# A Small Binder for a Putative pre-16S rRNA Nuclease

The target is a putative pre-16S rRNA nuclease from Parachlamydiales, possibly one domain of the full protein.

Target sequence: MKTRIIGIDYGMKRIGLAISDETHLIASAIETFEASKKMEETVAALVKRLEEHQKEKGYELKEIVVGFPLKMNGKAGFISDEVTLFAETLSKALSIPIIKWDERLTSVQAERAMMEGSYNRKKRTKKLDQISAVIILQNYLDSKNLII

Starting binder sequence: QERIPGSILTYINGYFIAIDENGKYVVVPAKDFFKGKPLFSSKNFKEFKKYLRKLFRNFPPFPRRLLRRFLKILQ

Structure prediction before any mutation:
Amino acid sequence: MKTRIIGIDYGMKRIGLAISDETHLIASAIETFEASKKMEETVAALVKRLEEHQKEKGYELKEIVVGFPLKMNGKAGFISDEVTLFAETLSKALSIPIIKWDERLTSVQAERAMMEGSYNRKKRTKKLDQISAVIILQNYLDSKNLII
Amino acid sequence: QERIPGSILTYINGYFIAIDENGKYVVVPAKDFFKGKPLFSSKNFKEFKKYLRKLFRNFPPFPRRLLRRFLKILQ
Repeated sequence: MKTRIIGIDYGMKRIGLAISDETHLIASAIETFEASKKMEETVAALVKRLEEHQKEKGYELKEIVVGFPLKMNGKAGFISDEVTLFAETLSKALSIPIIKWDERLTSVQAERAMMEGSYNRKKRTKKLDQISAVIILQNYLDSKNLII
Repeated sequence: QERIPGSILTYINGYFIAIDENGKYVVVPAKDFFKGKPLFSSKNFKEFKKYLRKLFRNFPPFPRRLLRRFLKILQ
């Protein structure tokens, strides 16, 4: 059976979703998913959506990668605690690995900063979530596929 | 359905590759993604492939491997 990897940019209002190809090499955007106020409800609805997407596209999930936004000094903030809770709640609902991907260890932060310098932040929140998810997932895939 | 360079097909080596709201293939540097002026725009798939191969010609092997896989998926 062919497997794919999902990348997630978690936010308290919106969640960006990206997906790999069957060879785990290329990331593409899926959609922006709307979060609920309660974590349990958000995760339950997201799991249902991922099950539907698996049926629609004919694949099995190998793992899920969640971007983990630490501050540059390495300290967790409020959002990183929410991401941890999200990943833990998702892990209880699914039997596949949930990987927190430290955005400081890749070019994700630099690429986001470069993009922020060139666009109007107020009108691009849904697209930014999808873009962020693609960047997160692509950087993860590259880390696994790059020969050192 | 609106596609404000928002049907993102992939991201390779600092370039977003997408389909715009008019069904055109577009190639956009990440720094310019929201400026609305792609480096390349065309409905013609053969022109799109040719442009991408030319753009990536002098890139390191790994980005070129990503491009080959991406183009194979689209066919």

Every structure here is modelled, and every verdict on binding comes from a computed prediction about the interface, not from a measurement; whether any of these designs really binds is unknown.

## The first strand and the loop before it

Step 1 combines two mutations in the binder's first strand, Thr10 to Ser and Ile12 to Ser. In the starting design, which is the first template, the Thr10 side chain hydrogen-bonds to the backbone of the target's Ala27, while Ile12 only grazes the target's Ile26. The predicted effect is strongly negative, and the template stays. The model no longer settles on a placement it trusts, so no new contacts can be read. Serine keeps a hydroxyl at position 10, but both mutations remove hydrophobic surface, which may be part of the cost.

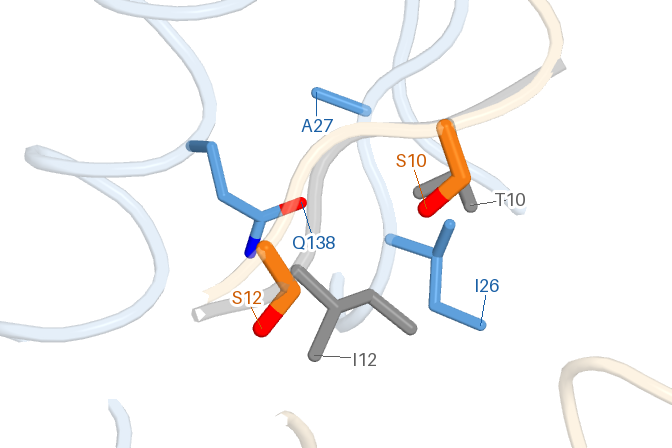
Close-up of Thr10 to Ser and Ile12 to Ser, with the old side chains in gray, the new ones in orange, and the target's Ile26, Ala27 and Gln138 in blue. Throughout, dashed lines are the polar contacts of just the one model drawn; some don't hold up in repeat predictions, and the text doesn't count them.

Step 2 makes three mutations in the template: Ile4 to Glu in the leading loop, Lys24 to Asn in the third strand, and Leu71 to Phe in the second helix. Ile4 has a light contact with the target's Lys127; Lys24 and Leu71 have no lasting contact. Predicted binding is weaker, so the template is kept. None of the three new residues finds a steady partner. Elsewhere, Thr10 gains a hydrogen bond to the target's Gln138, but Phe62 loses its packing against Asp142, Asn145 and Leu146. That loss fits the weaker prediction, though the contacts don't show which mutation causes it.

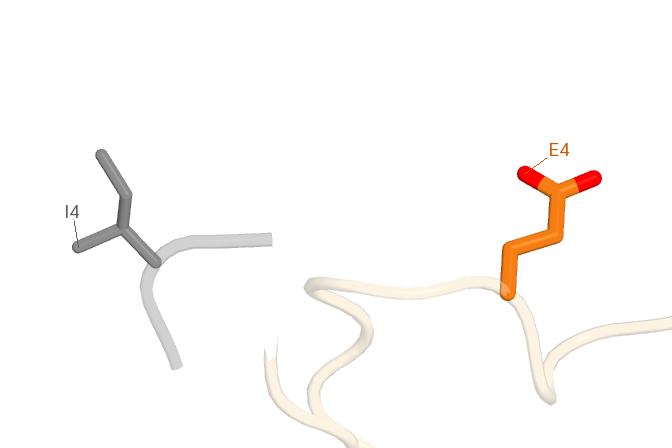
Close-up of Ile4 to Glu, with the old binder laid onto the new pose and no target residue close enough to be drawn.

Step 3 returns to position 4 with a single mutation, Ile4 to Tyr. The isoleucine it replaces makes only that light contact with the target's Lys127. This change is predicted to be harmful, and the template is unchanged. Tyr4 has no steady contact with the target. Losing one faint touch hardly accounts for the result, and the contacts offer no fuller explanation.

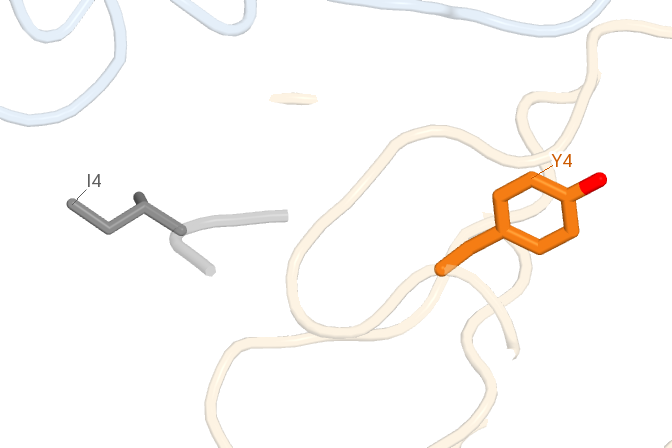
Close-up of Ile4 to Tyr, with the old binder laid onto the new pose and no target residue close enough to be drawn.

Step 4 places three mutations in the first strand: Leu9 to Arg, Thr10 to Met and Ile12 to Phe. In the template, Leu9 forms a hydrogen bond through its backbone to the target's Ser28, Thr10 bonds to the backbone of Ala27, and Ile12 sits loosely near Ile26. Predicted binding is far weaker, and the template carries on. The interface is no longer modelled with confidence, so the fate of each contact is unknown. Putting a charged arginine in place of a hydrophobic leucine is a plausible contributor, but the three mutations can't be separated here.

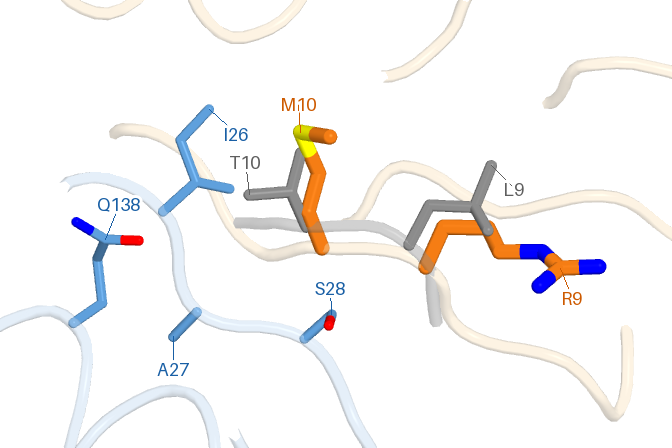
Close-up of Thr10 to Met and Leu9 to Arg, with the target's Ile26, Ala27, Ser28 and Gln138.

Step 5 tests position 9 alone, with Leu9 to Asn. The template's listed contact at this position is the backbone hydrogen bond to the target's Ser28. The mutation is predicted to be very harmful, and the template remains in place. Again no trustworthy pose emerges. Since asparagine also has a backbone that could bond, the result suggests that the hydrophobic side chain of Leu9 matters too, and that a polar one is a poor substitute.

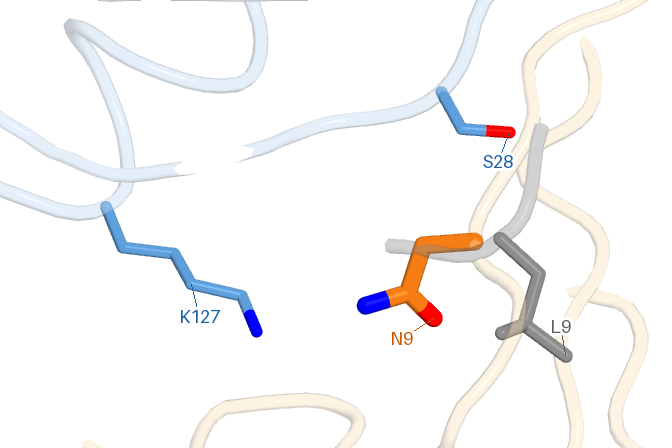
Close-up of Leu9 to Asn, with the target's Ser28 and Lys127.

## The second helix and the first strand

Step 6 moves to the binder's second helix with Leu66 to Ile. Leu66 rests against the target's Leu25 and Ile26. The predicted effect is negative, and large; the template is not replaced. Ile66 still meets Ile26 but no longer packs against Leu25, and the backbone pairing between the binder's Ile8 and the target's Ala29 disappears. The two side chains are equally hydrophobic, so the difference probably lies in shape: isoleucine branches closer to the backbone.

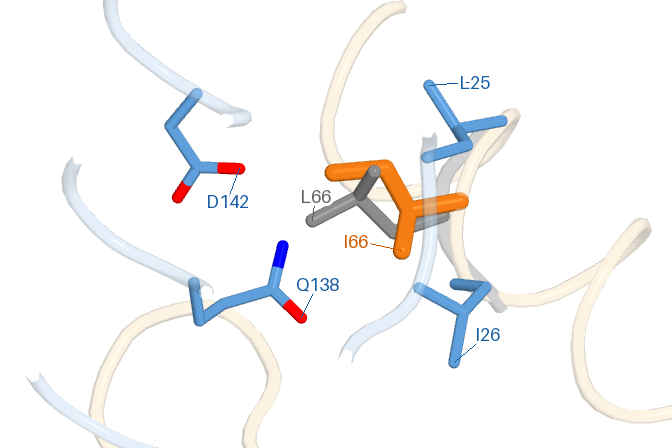
Close-up of Leu66 to Ile, with the target's Leu25, Ile26, Gln138 and Asp142.

Step 7 goes back to the first strand with Leu9 to Met. The residue being replaced holds the target's Ser28 through its backbone. Predicted binding is weaker, and the template stands. Met9 pairs its backbone with the target's Ala29 and packs against Ile131, but Gly6 loses its backbone bond to Lys127, and Ile8 loses both its pairing with Ala29 and its packing on Ile131. The likely reason is that the new contacts replace old ones rather than adding to them.

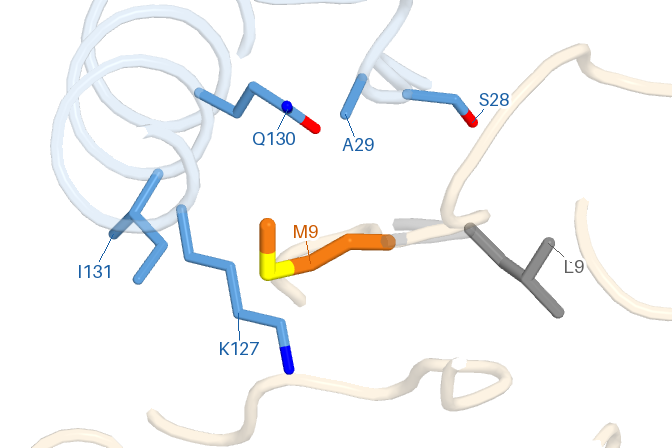
Close-up of Leu9 to Met, with the target's Ser28, Ala29, Lys127, Gln130 and Ile131.

## The loops and Tyr11

Step 8 brings together three loop mutations: Ile8 to Arg, Ala30 to Asp and Phe34 to Tyr. Ile8 pairs its backbone with the target's Ala29 and lies against Ile131 and Val134. Ala30 brushes Met115, and Phe34 packs against Met115, Tyr119 and Ile131. Together the changes are predicted to be severely harmful, so the template holds. No dependable interface is modelled. Two of the mutations put charge beside hydrophobic target residues, a likely penalty, although their shares can't be told apart.

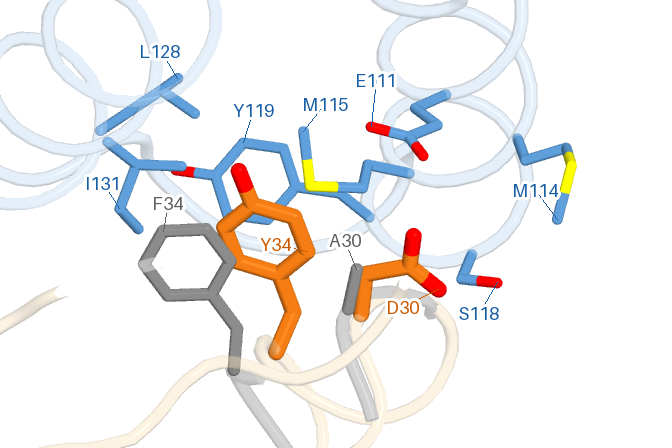
Close-up of Phe34 to Tyr and Ala30 to Asp, with the target's Glu111, Met114, Met115, Ser118, Tyr119, Leu128 and Ile131.

Step 9 is a single mutation in the first strand, Tyr11 to Leu. Tyr11 hydrogen-bonds to the target's Glu111 and packs along Glu111, Ile135 and Gln138. The predicted effect is negative, and the template is retained. Leu11 keeps only the packing on Ile135. Leucine has neither a hydroxyl nor an aromatic ring, which probably explains why it can't replace the wider set of contacts.

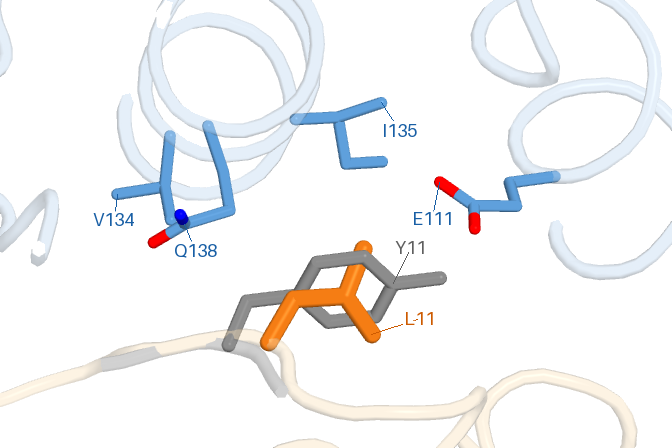
Close-up of Tyr11 to Leu, with the target's Glu111, Val134, Ile135 and Gln138.

## The second helix, with changes in strand and loop

Step 10 revisits the second helix with Leu66 to Gln. The leucine packs against the target's Leu25 and Ile26. Predicted binding is stronger, and this design becomes the new template. Gln66 hydrogen-bonds to the backbone of Leu25 and to Asp142 while still resting on Ile26. A side chain that is polar at its tip but has a carbon stem likely suits this mixed spot.

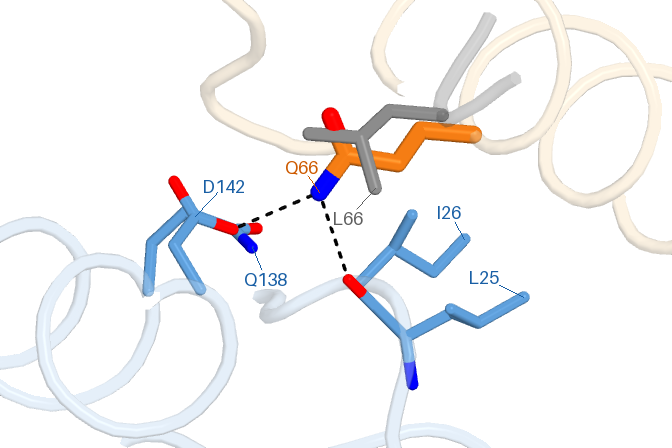
Close-up of Leu66 to Gln, with the target's Leu25, Ile26, Gln138 and Asp142.

Step 11 applies three mutations to that template: Tyr11 to Arg, Phe33 to Thr and Ile73 to Val. Tyr11 bonds to the target's Glu111 and packs on Glu111, Ile135 and Gln138; Phe33 lies on Ile131; Ile73 touches Asp21 and Ile26. The set is predicted to be very harmful, and the step 10 template remains. Arg11 forms a salt bridge with Glu111, and Thr33 reaches Met114, Met115 and Ser118, but Val73 keeps only faint contact. Leu9 loses its backbone bond to Ser28, and Phe16 and Phe34 leave Met115, though Phe34 gains Ile131. One new salt bridge apparently does not offset these losses; no single mutation can be blamed.

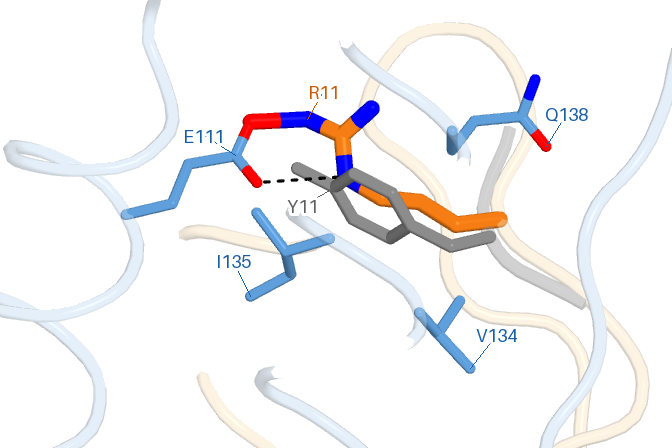
Close-up of Tyr11 to Arg, with the target's Glu111, Val134, Ile135 and Gln138.

Step 12 pairs Arg3 to Pro in the leading loop with Phe62 to Leu in the second helix. Arg3 has no steady contact, while Phe62 packs against the target's Leu25, Asp142, Asn145 and Leu146. The predicted effect is positive, and the double mutant is the new template. Pro3 also touches nothing steadily. Leu62 gives up Leu25 but keeps the other three neighbors, and Ile8 gains packing on Lys127. The smaller hydrophobic side chain evidently suffices at position 62, but the contacts don't settle which mutation brings the gain.

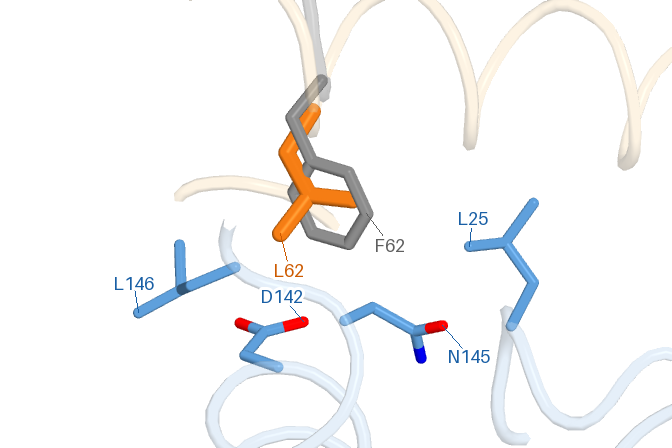
Close-up of Phe62 to Leu, with the target's Leu25, Asp142, Asn145 and Leu146.

Step 13 makes one mutation, Gln66 to Met. In the current template Gln66 bonds to the backbone of the target's Leu25 and to Asp142, and packs on Leu25 and Ile26. Predicted binding is weaker, so glutamine stays. Met66 packs against Leu25, Ile26 and Gln138, but both hydrogen bonds are gone. Methionine offers similar length without the polar amide, the probable source of the loss.

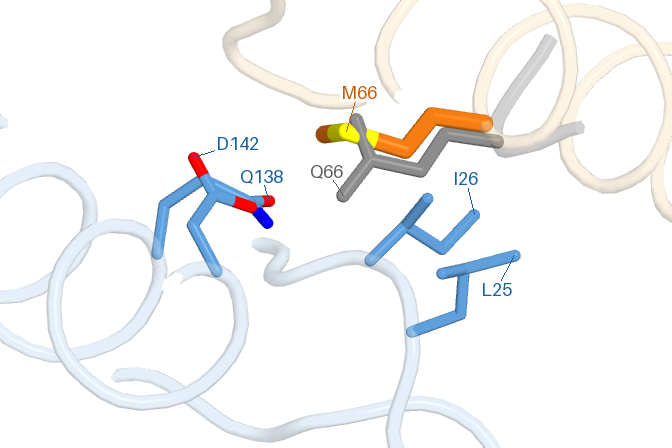
Close-up of Gln66 to Met, with the target's Leu25, Ile26, Gln138 and Asp142.

## The two strands and their flanking loops

Step 14 joins Thr10 to Ile, Ala18 to Glu and Phe33 to Tyr. Thr10 bonds to the backbone of the target's Ala27, Ala18 has no steady contact, and Phe33 packs on Lys127 and Ile131. The trio is predicted to be helpful and becomes the template. The pose shifts: Ile10 packs on Ile26 and Ser28, Glu18 comes only lightly near Lys127, and Tyr33 keeps both of its neighbors. Leu9 now pairs with and packs on Ala29, while Gly6 loses Lys127 and Ile8 loses Lys127 and Ile131. Hydrophobic contact between Ile10 and Ile26 may contribute, but the credit remains shared.

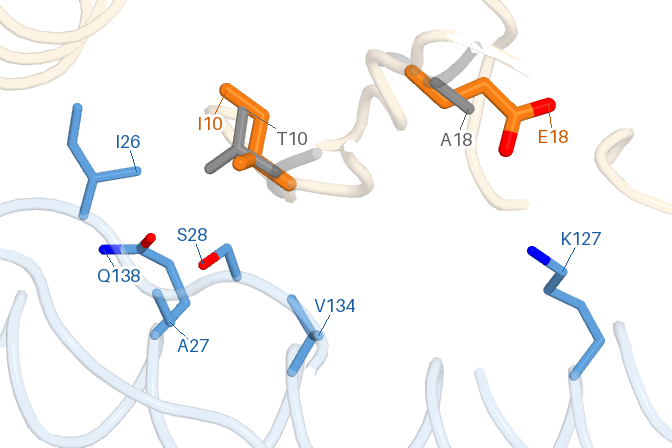
Close-up of Thr10 to Ile and Ala18 to Glu, with the target's Ile26, Ala27, Ser28, Lys127, Val134 and Gln138.

Step 15 changes Pro3 to Asn in the leading loop. Pro3 has no steady contact with the target. The mutation is predicted to be harmless, with binding about the same, and the template keeps its proline. Asn3 makes no steady contact either, which fits a position away from the interface.

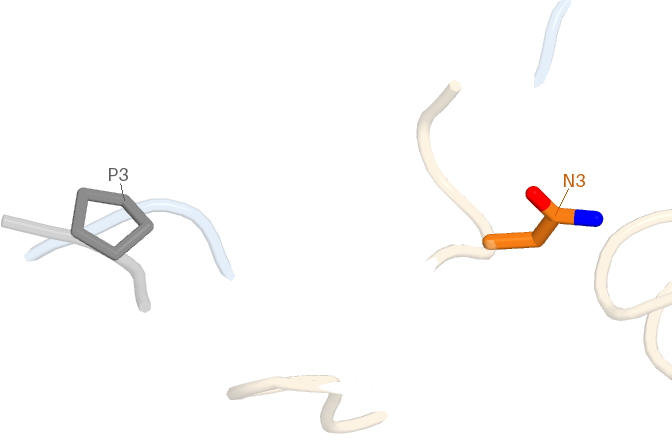
Close-up of Pro3 to Asn, with the old binder laid onto the new pose and no target residue close enough to be drawn.

Step 16 changes Phe16 to Ile in the second strand. Phe16 packs on the target's Ile131 and Ile135. Predicted binding is stronger, and the mutation is carried forward. Ile16 keeps Ile131 but not Ile135; Leu9 moves its packing from Ala29 to Ile131, and Phe34 leaves Ile131. The smaller side chain may make room for Leu9 there.

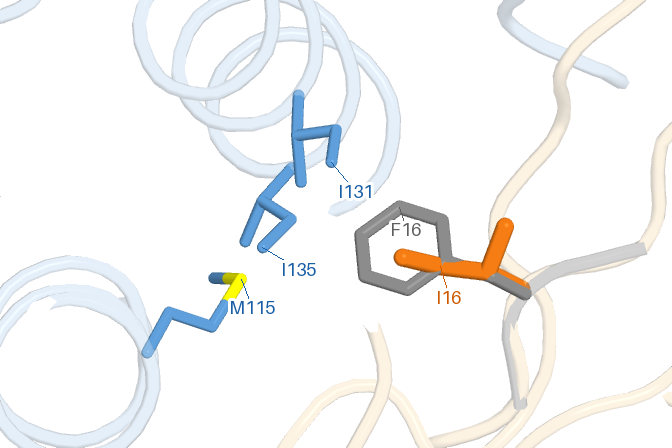
Close-up of Phe16 to Ile, with the target's Met115, Ile131 and Ile135.

The step 16 design is the best overall, with binding predicted to be far stronger than the starting design's.

Final binder sequence: QEPIPGSILIYINGYIIEIDENGKYVVVPAKDYFKGKPLFSSKNFKEFKKYLRKLFRNFPPLPRRQLRRFLKILQ

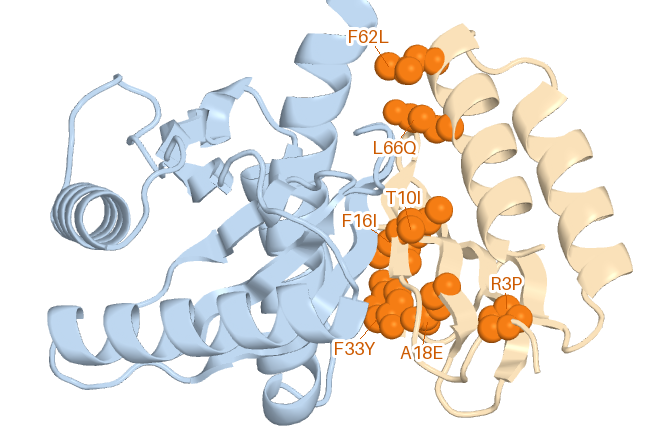
The whole final complex, with the target in pale blue, the binder in pale orange, and side chains that differ from the start as orange spheres.

## What this target wants from a binder

The predictions favor a first strand that lies along the target's Ile26 to Ala29 with hydrophobic side chains facing it. Leu9 is the best residue tried at its position: asparagine and methionine each do worse alone. Isoleucine at position 10 belongs to a helpful set, though its own share is unproven. Tyr11 should stay aromatic with a hydroxyl; leucine is worse, and arginine appears only in a harmful trio.

Around the target's Ile131, a modest hydrophobic residue at position 16 is favored over phenylalanine. On the second helix, position 66 wants glutamine, which combines hydrogen bonds to Leu25 and Asp142 with packing; leucine, isoleucine and methionine all fall short. Leucine serves at position 62. Arg69, never varied, forms salt bridges with the target's acidic Asp21 and Glu22 in the final model, a good reason to keep it.

The predictions advise against polar or charged replacements at Leu9 and, with less certainty, against charge at positions 8 and 30. They also disfavor tyrosine at position 4, while position 3 tolerates either proline or asparagine.